How does a small protein grip a surface that mixes positive charge with exposed nonpolar groups? Very short patch repair endonuclease, a DNA repair enzyme from Gammaproteobacteria, poses this problem: at the site considered here, lysines and arginines lie among aromatic rings and stretches of loop backbone. All structures and binding outcomes below are computed predictions, with no affinity measurements behind them.

Target sequence: MADVHDKATRSKNMRAIATRDTAIEKRIAGLLTQAGFTFVAQARALPGRPDFALPDYRCVIFTHGCFWHHHDCYLFKVPATRTTFWLDKIAGNVARDARDRQQLAEQGWRVLIIWECALRGRLKLDDKALTERLEEWICGAGHDAQIDTQGIRELALTSPPYKG

Starting minibinder, 91 residues: MTIEEVVEELKKMSREELVRVARRLLEEMPEEDYRSLFNGPGPEDNFLNLLRDPSISPPTREEVLFFIQQFLEYFPDEAPAIAEEAIREIR

The two are predicted to dock like this:
């Protein structure tokens, strides 16, 4: 007699990666795939939980919202009320970003930040421009970098945490 | 209307009217498009819940207006038309 209720112990959850995929994360994943890169999405084991890790190139990619991470661009504004509350919250995120980047550097990872203004809005980059910047930075030996509406540029080098 | 004209109309509206415009934007656009705009990296960075749950301390009029303006700036091809329609339905 066949056991109709066999244990589903061999069934695996096909989504080992976080289920919080956003449209911009899907866009970047598509570009990386089309360019032929292998990556891990939602690298939860790494400092800051980067949106993508590319172990073959020892690099990680974050997609950052310009408001929440204080990107100095045309999209950065704060509410007119409770302004100090919002700025303090954003400053906490910026401090965490700096710590995470330092920890990633200590573990041998290069970091790319892609700002949301480069991914959506009236000044967003097209797929060709994004792909060219991704390929150049991933395959190169350059330092940590950021992509915004004007293209790619190096981030300032990390420094030891300040202790007051 | 242009984005600037939509913003000028929004600035004239009450908090409750602005909440109605914001809800219309949330209904008309896929959440995956706007979630990262309004939910930040920290566990308390969940502005979207503040708009949807009236049992939580509600956002100020200015915070709702800011929220809508962010929609207009990030989604210039879609959000202005939705907001314009919502404004006309309210007025």
């Amino acid at each position: 007699m066949a056991d109709v209720h066999d244990k589903a112990t061999r069934s695996k959850n096909m989504r080992a990666i976080a289920t919080r995929d956003t449209a911009i994360e899907k866009r970047i994943a598509g570009l990386l795939t089309q360019a032929g890169f292998t990556f891990v999405a939602q690298a939860r084991a790494l400092p800051g939980r980067p949106d993508f890790a590319l172990p073959d190139y020892r690099c990680v990619i974050f997609t950052h919202g310009c408001f929440w991470h204080h990107h100095d661009c045309y999209l950065f504004k704060v509410p007119a009320t409770r302004t100090t509350f919002w700025l303090d919250k954003i400053a906490g995120n910026v401090a965490r970003d700096a710590r995470d980047r330092q920890q990633l550097a200590e573990q041998g990872w290069r970091v790319l930040i892609i700002w949301e203004c480069a991914l959506r809005g009236r000044l967003k980059l097209d797929d060709k421009a994004l792909t060219e910047r991704l390929e150049e930075w991933i395959c190169g030996a350059g330092h940590d970098a950021q992509i915004d509406t004007q293209g790619i540029r190096e981030l300032a080098l990390t420094s030891p945490p300040y202790k007051g | 209307m242009t984005i600037e004209e939509v913003v000028e109309e929004l600035k004239k509206m009450s908090r409750e009217e602005l909440v109605r415009v914001a809800r219309r934007l949330l209904e008309e656009m896929p959440e995956e498009d706007y979630r990262s705009l309004f939910n930040g990296p920290g566990p308390e960075d969940n502005f979207l819940n503040l708009l949807r749950d009236p049992s939580i301390s509600p956002p100020t009029r200015e915070e709702v207006l800011f929220f809508i303006q962010q929609f207009l700036e990030y989604f210039p091809d879609e959000a202005p038309a939705i907001a314009e329609e919502a404004i006309r339905e309210i007025r």

The binder initially meets the target through helices 3, 4 and 5 and nearby loops. A script chooses the substitutions, always in the binder, and each design is built from and compared with the best design so far.

## Design 1: R35D, S36I, E73Y

With R35D, S36I and E73Y, the binder is predicted to hold the target about as tightly as the starting design does. On helix 3, Arg35 and Ser36 only graze the target, whereas Asp35 rests against target Thr22 and Ile36 against target Ile24 and Thr63. On helix 5, Tyr73 loosens the contact Glu73 had with target Leu75. Gains and losses may cancel, and the starting design stays.

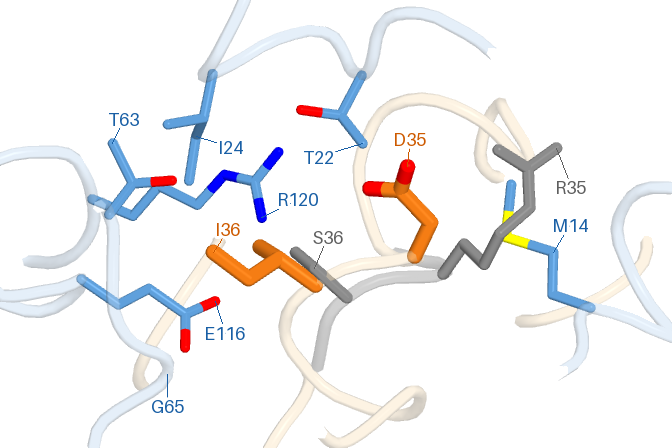
S36I and R35D near target Thr22, Ile24 and Thr63, with old side chains gray, new ones orange and target residues blue. Here and below, any dashes link polar atoms that lie close in one sampled model; some don't hold up in repeat predictions, and the text doesn't count them.

## Design 2: R52F, Y74R

Together, R52F and Y74R increase the predicted affinity. The binder's Tyr74, on helix 5, lies against target Leu75, Glu116 and Arg120. In a shifted pose, Arg74 adds a salt bridge to Glu116 and a hydrogen bond to the Leu75 backbone, which plausibly outweigh the like charge of Arg120 nearby. Position 52, on helix 4, has no lasting contact before or after, so Arg74 is the likelier contributor, though neither is tested alone. Both are carried forward.

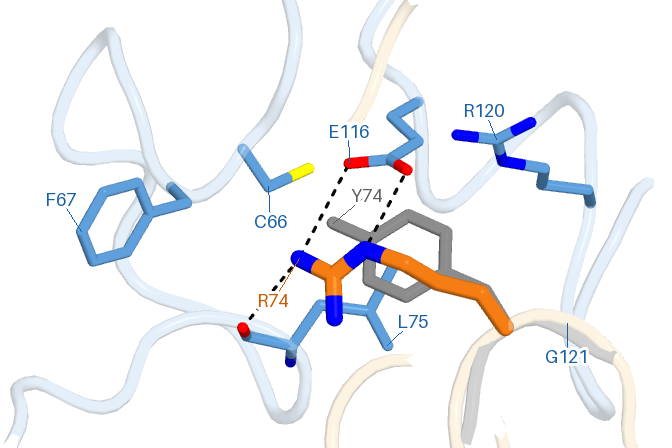
Y74R beside target Leu75, Glu116 and Arg120.

## Design 3: L51F, F66N

If tested, L51F with F66N is expected to come out far behind the best design so far. Leu51 on helix 4 contacts target Trp86, and Phe66 on helix 5 covers target Lys77, Val78 and Pro79. The variant cannot be placed reliably, so its contacts are unknown. A small, polar asparagine probably replaces the ring's broad surface poorly, though Phe51 may also cost something. Neither is kept.

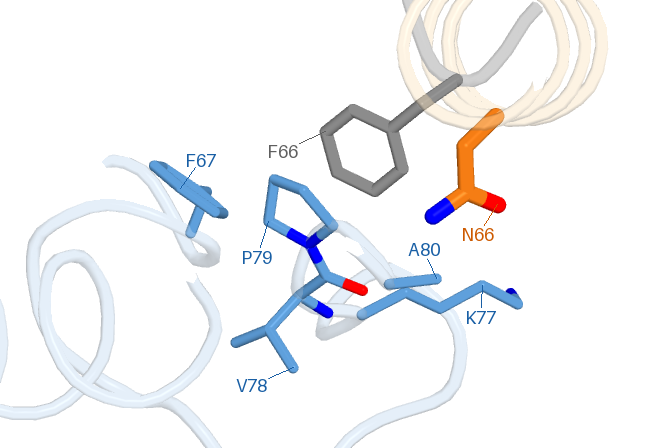
F66N, overlaid on the earlier design's pose, near target Lys77, Val78 and Pro79.

## Design 4: L37Y, D45M, E73I

With L37Y, D45M and E73I in place, the modelled binder engages the target less well than the best design so far. The pose shifts. On helix 3, Tyr37 retains leucine's backbone hydrogen bond to target Trp68 and adds packing against target Ile24, Glu116 and Arg120. In the following loop, however, Met45 loses aspartate's salt bridge to target Lys89 and hydrogen bond to target Asn93. Ile73 trades a salt bridge with target Arg122 for contact with target Leu75. The extra packing apparently fails to repay the lost polar bonds, and the set is dropped.

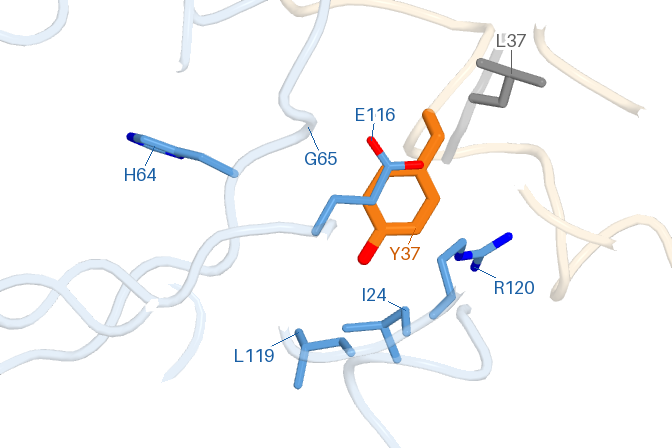
L37Y among target Ile24, Glu116 and Arg120.

## Design 5: E44D, F66W

Modelling E44D and F66W suggests better binding. Phe66 lies along target Lys77, Val78 and Pro79. Trp66 covers target Phe67, Val78 and Pro79 and hydrogen-bonds to the Lys77 backbone. An indole offers both a wide face and an NH donor, which seems to suit this loop. The binder's Glu73 also gains a salt bridge to Lys77, while loop residue 44 only brushes target Lys89 in either form. Both substitutions are carried forward.

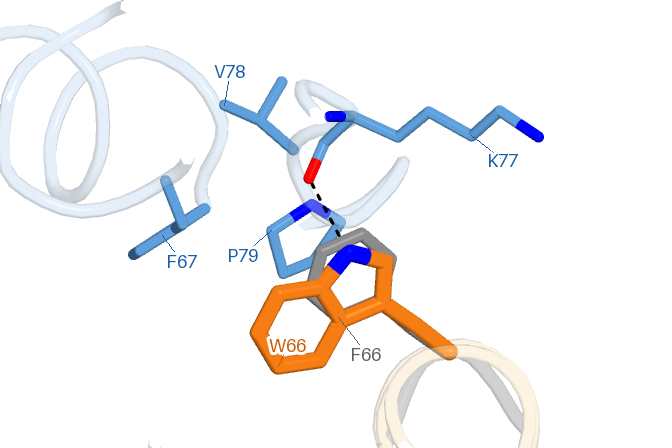
F66W, with the old binder overlaid on the new pose, beside target Phe67, Lys77, Val78 and Pro79.

## Design 6: E32D, F47P, W66F

The E32D, F47P, W66F variant is predicted to perform worse than the best design so far. Asp32 on helix 3 preserves glutamate's salt bridge to target Lys26. Phe47 on helix 4 touches target Phe67, Trp68 and Trp86, but Pro47 reaches only Trp68, and Phe66 gives up tryptophan's hydrogen bond. The pose shifts, and the binder's Leu50 loses several contacts. Either reduction in ring surface could contribute, and nothing is kept.

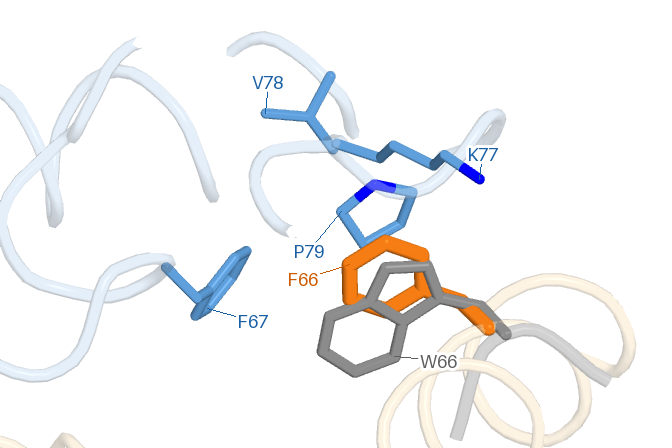
W66F next to target Phe67, Lys77, Val78 and Pro79.

## Design 7: E32L, E62Y

With E32L and E62Y, the binder is expected to hold the target far more loosely. Glu32 pairs with target Lys26, while Glu62 on helix 5 scarcely reaches target Thr81. No dependable pose emerges for the variant. Leucine cannot form the salt bridge, which is one plausible cause, but the bulk of Tyr62 is another. Both are discarded.

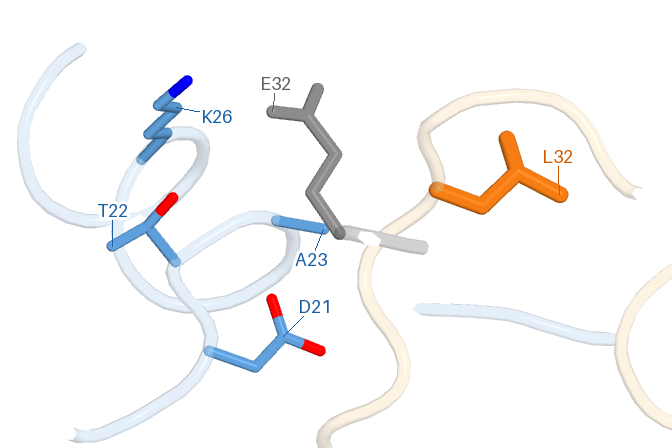
E32L, overlaid on the earlier design's pose, near target Thr22, Ala23 and Lys26.

## Design 8: G40P, L50A

G40P and L50A sharply decrease the computed affinity. Leu50 on helix 4 nestles against target Phe85, Trp86 and Lys89 and makes a backbone hydrogen bond to target Arg82, whereas the shorter Ala50 has no stable contact. Pro40 presses on target Trp68, which glycine only skims, and the binder's Asp45 loses its contacts with Trp68 and target Asn93. Lost packing and a disturbed loop may both matter. The pair is dropped.

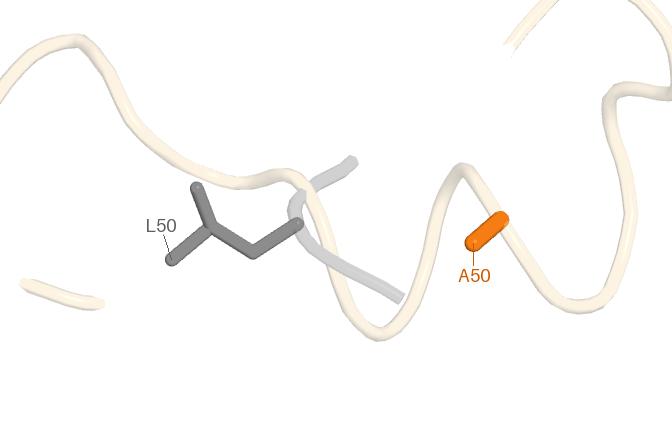
L50A, with the old binder overlaid on the new pose and no target residue close enough to draw.

## Design 9: E63D, E73H, R74E

E63D, E73H and R74E are predicted to finish far behind the best design so far. All three positions, on helix 5, normally form salt bridges: Glu63 with target Arg82, Glu73 with target Lys77, and Arg74 with target Glu116. The variant has no trustworthy pose, so we can only infer the damage. Aspartate shortens the reach, histidine removes a negative charge, and Glu74 would face another acid. None is retained.

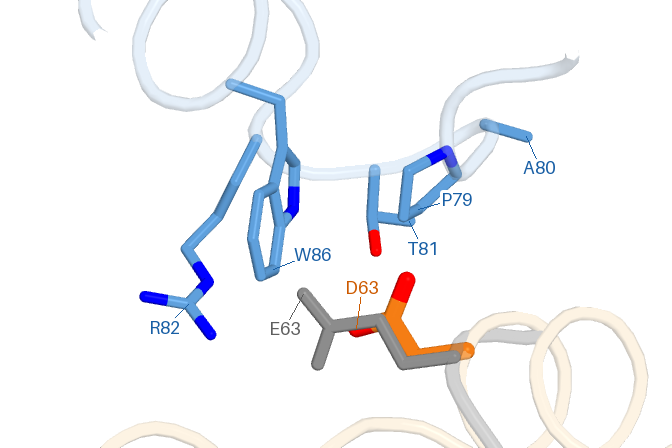
E63D, overlaid on the earlier design's pose, near target Thr81, Arg82 and Trp86.

## Design 10: E27F, G40V, L51F

With E27F, G40V and L51F in place, predicted engagement is much poorer. Position 27 on helix 2, previously without a lasting contact, gains a backbone hydrogen bond to target Lys12, but Phe51 makes less contact with target Trp86 than leucine does. Val40 leans on target Trp68, and the binder's Asp45 loses its hold on target Trp68, Lys89 and Asn93. As in design 8, replacing Gly40 may displace a useful neighbour. The set is rejected.

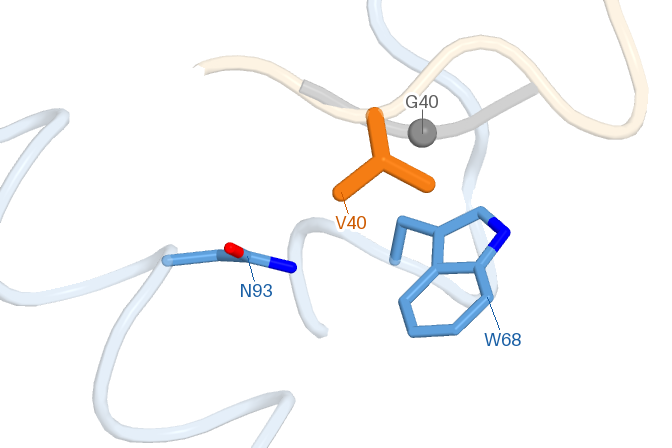
G40V beside target Trp68 and Asn93.

## Design 11: Y34F, R35M

Modelling Y34F and R35M suggests essentially unchanged binding. Both lie on helix 3. Phe34 loses tyrosine's hydrogen bond and packing with target Lys12, and Met35 exchanges arginine's glancing contacts for equally light ones with target Met14 and Thr22. The Lys12 bond seems to be worth little, perhaps because water can replace it. The best design so far stays.

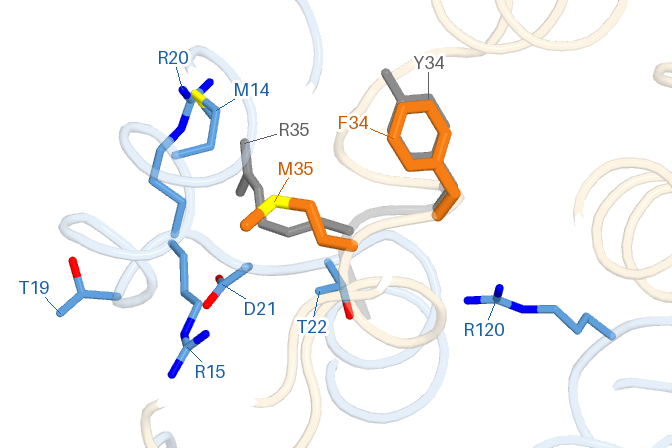
R35M and Y34F near target Met14, Arg20, Thr22 and Arg120.

## Design 12: R23A, G40M

The R23A, G40M variant is computed to perform far worse than the best design so far. Ala23 on helix 2 removes only a faint contact with target His5, although an effect on the binder's fold remains possible. Met40 settles against target Trp68, and the binder's Asp45 again loses Trp68 and target Asn93. This recurring pattern points toward position 40. Neither substitution is kept.

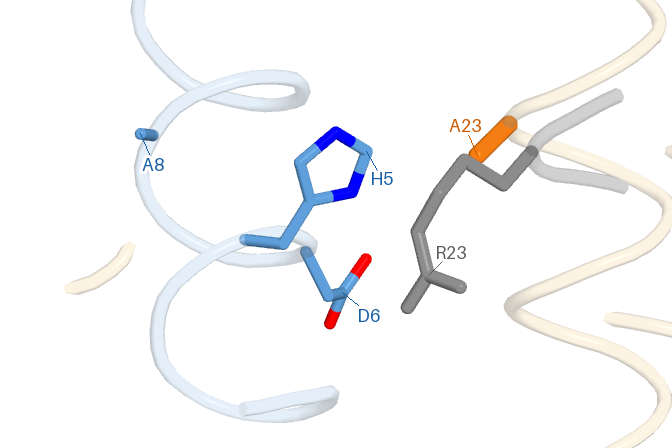
R23A near target His5, Asp6 and Ala8.

## Design 13: L37I, N39V, E73I

With L37I, N39V and E73I, the binder is predicted to hold the target more tightly. Ile37 keeps the backbone hydrogen bond to target Trp68 and adds contact with target Arg120. Loop residue 39 remains marginal. Ile73 exchanges a salt bridge to target Lys77 for packing against target Tyr74 and Leu75, a reasonable match for a nonpolar side chain. E73I also appears in the weaker design 4, so its value cannot be separated from its companions. All three are carried forward.

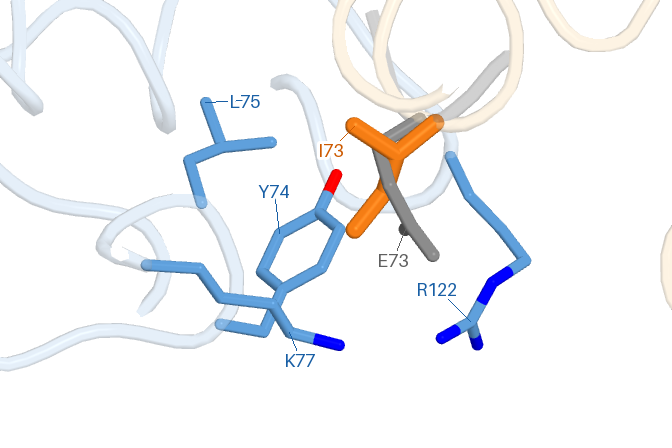
E73I beside target Tyr74, Leu75 and Lys77.

## Design 14: W66Y, Q70W

W66Y and Q70W greatly decrease the predicted affinity. Tyr66 keeps the hydrogen bond to the target's Lys77 backbone but loses target Phe67 and Val78. One helical turn away, Gln70 hardly reaches target Leu75, whereas Trp70 takes up contact with Phe67. The pose shifts, breaking hydrogen bonds from binder Glu32 to target Ala23 and from binder Thr60 to target Thr81. Relocating aromatic bulk may unseat the wider interface, and both are dropped.

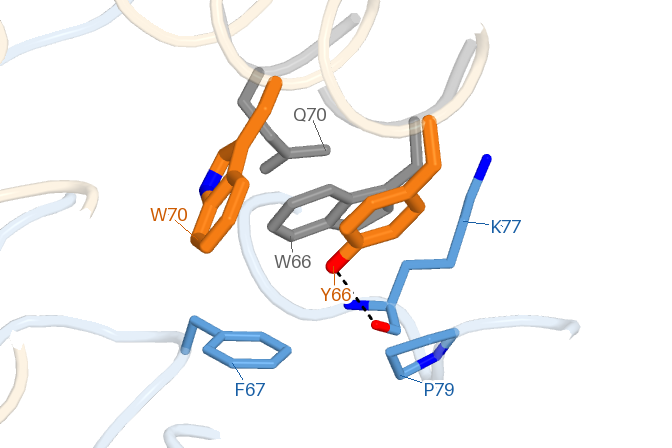
W66Y and Q70W, with the old binder overlaid on the new pose, near target Phe67, Lys77 and Pro79.

## Design 15: E32S, R35E, P41N

If tested, E32S, R35E and P41N are expected to fall far behind the best design so far. Ser32 retains the backbone bond to target Ala23 but lacks the salt bridge to target Lys26. Arg35 now hydrogen-bonds to the backbone of target Arg20 and Asp21, while Glu35 turns to target Ile17 and Ala18. In the loop, Asn41 loses proline's packing against target Trp68 and Asn93. Any of these changes could contribute, and none is kept.

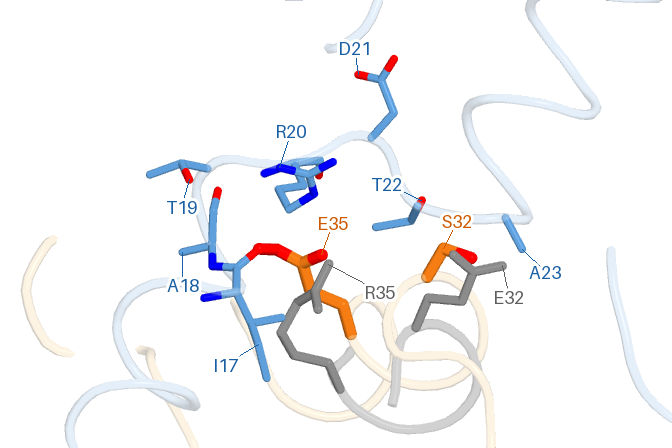
E32S and R35E near target Ile17, Ala18, Arg20, Asp21 and Ala23.

## Design 16: G40W, G42D

With G40W and G42D in place, the modelled binder engages the target far less well. Both loop glycines make only light contact, whereas Trp40 lies against target Trp68 and Asp42 forms a salt bridge with target Arg96. Yet binder Asp45 loses Trp68, binder Asp44 loses a backbone hydrogen bond to target Lys89, and binder Ile37 loses target Arg120. The new contacts probably come at the expense of the loop's fit. The pair is discarded.

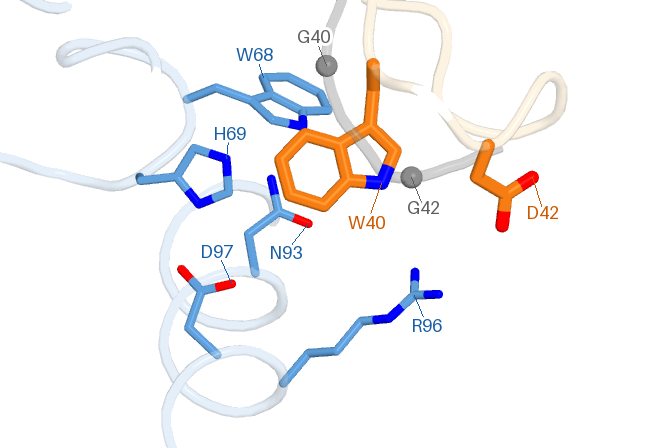
G40W and G42D, with the old binder overlaid on the new pose, near target Trp68, Asn93 and Arg96.

## What the predictions favor

Design 13 is the best overall, carrying L37I, N39V, E44D, R52F, F66W, E73I and Y74R. It is predicted to bind far better than the starting design, with a confidently modelled interface.

Final sequence: MTIEEVVEELKKMSREELVRVARRLLEEMPEEDYRSIFVGPGPDDNFLNLLFDPSISPPTREEVLWFIQQFLIRFPDEAPAIAEEAIREIR

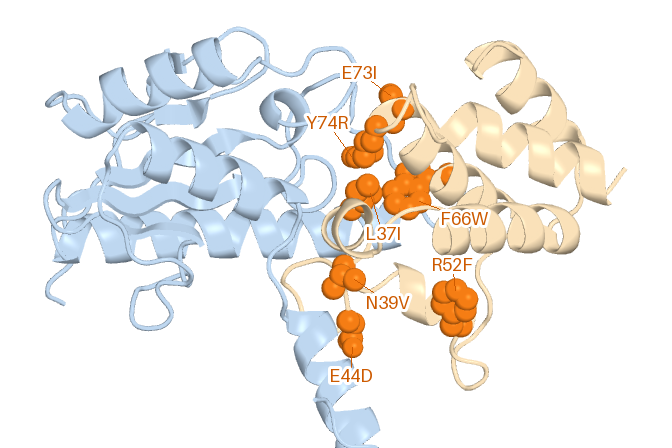
The final complex, with the target pale blue, the binder pale orange and side chains that differ from the start as orange spheres.

The predictions favor charges matched to their local partners. Binder Glu32, Asp45 and Glu63 meet target Lys26, Lys89 and Arg82, while binder Arg74 finds the acidic Glu116 on this otherwise largely basic site.

They also favor nonpolar side chains between those pairs. Binder Trp66 covers target Phe67, Val78 and Pro79 while donating a hydrogen bond. Binder Phe47 and Leu50 meet target Trp86, Pro41 meets target Trp68, and the isoleucines at 37 and 73 rest against target Arg120 and Leu75 respectively. Because substitutions always come in groups, these individual roles remain inferences.

The predictions argue against removing those charge pairs, shrinking the side chains at 47, 50 or 66, and especially replacing Gly40. Proline, valine, methionine and tryptophan there each touch target Trp68, yet each accompanies the loss of Asp45's contact with that ring and much weaker predicted binding. At that position, this target appears to want a glycine that leaves room for its neighbours.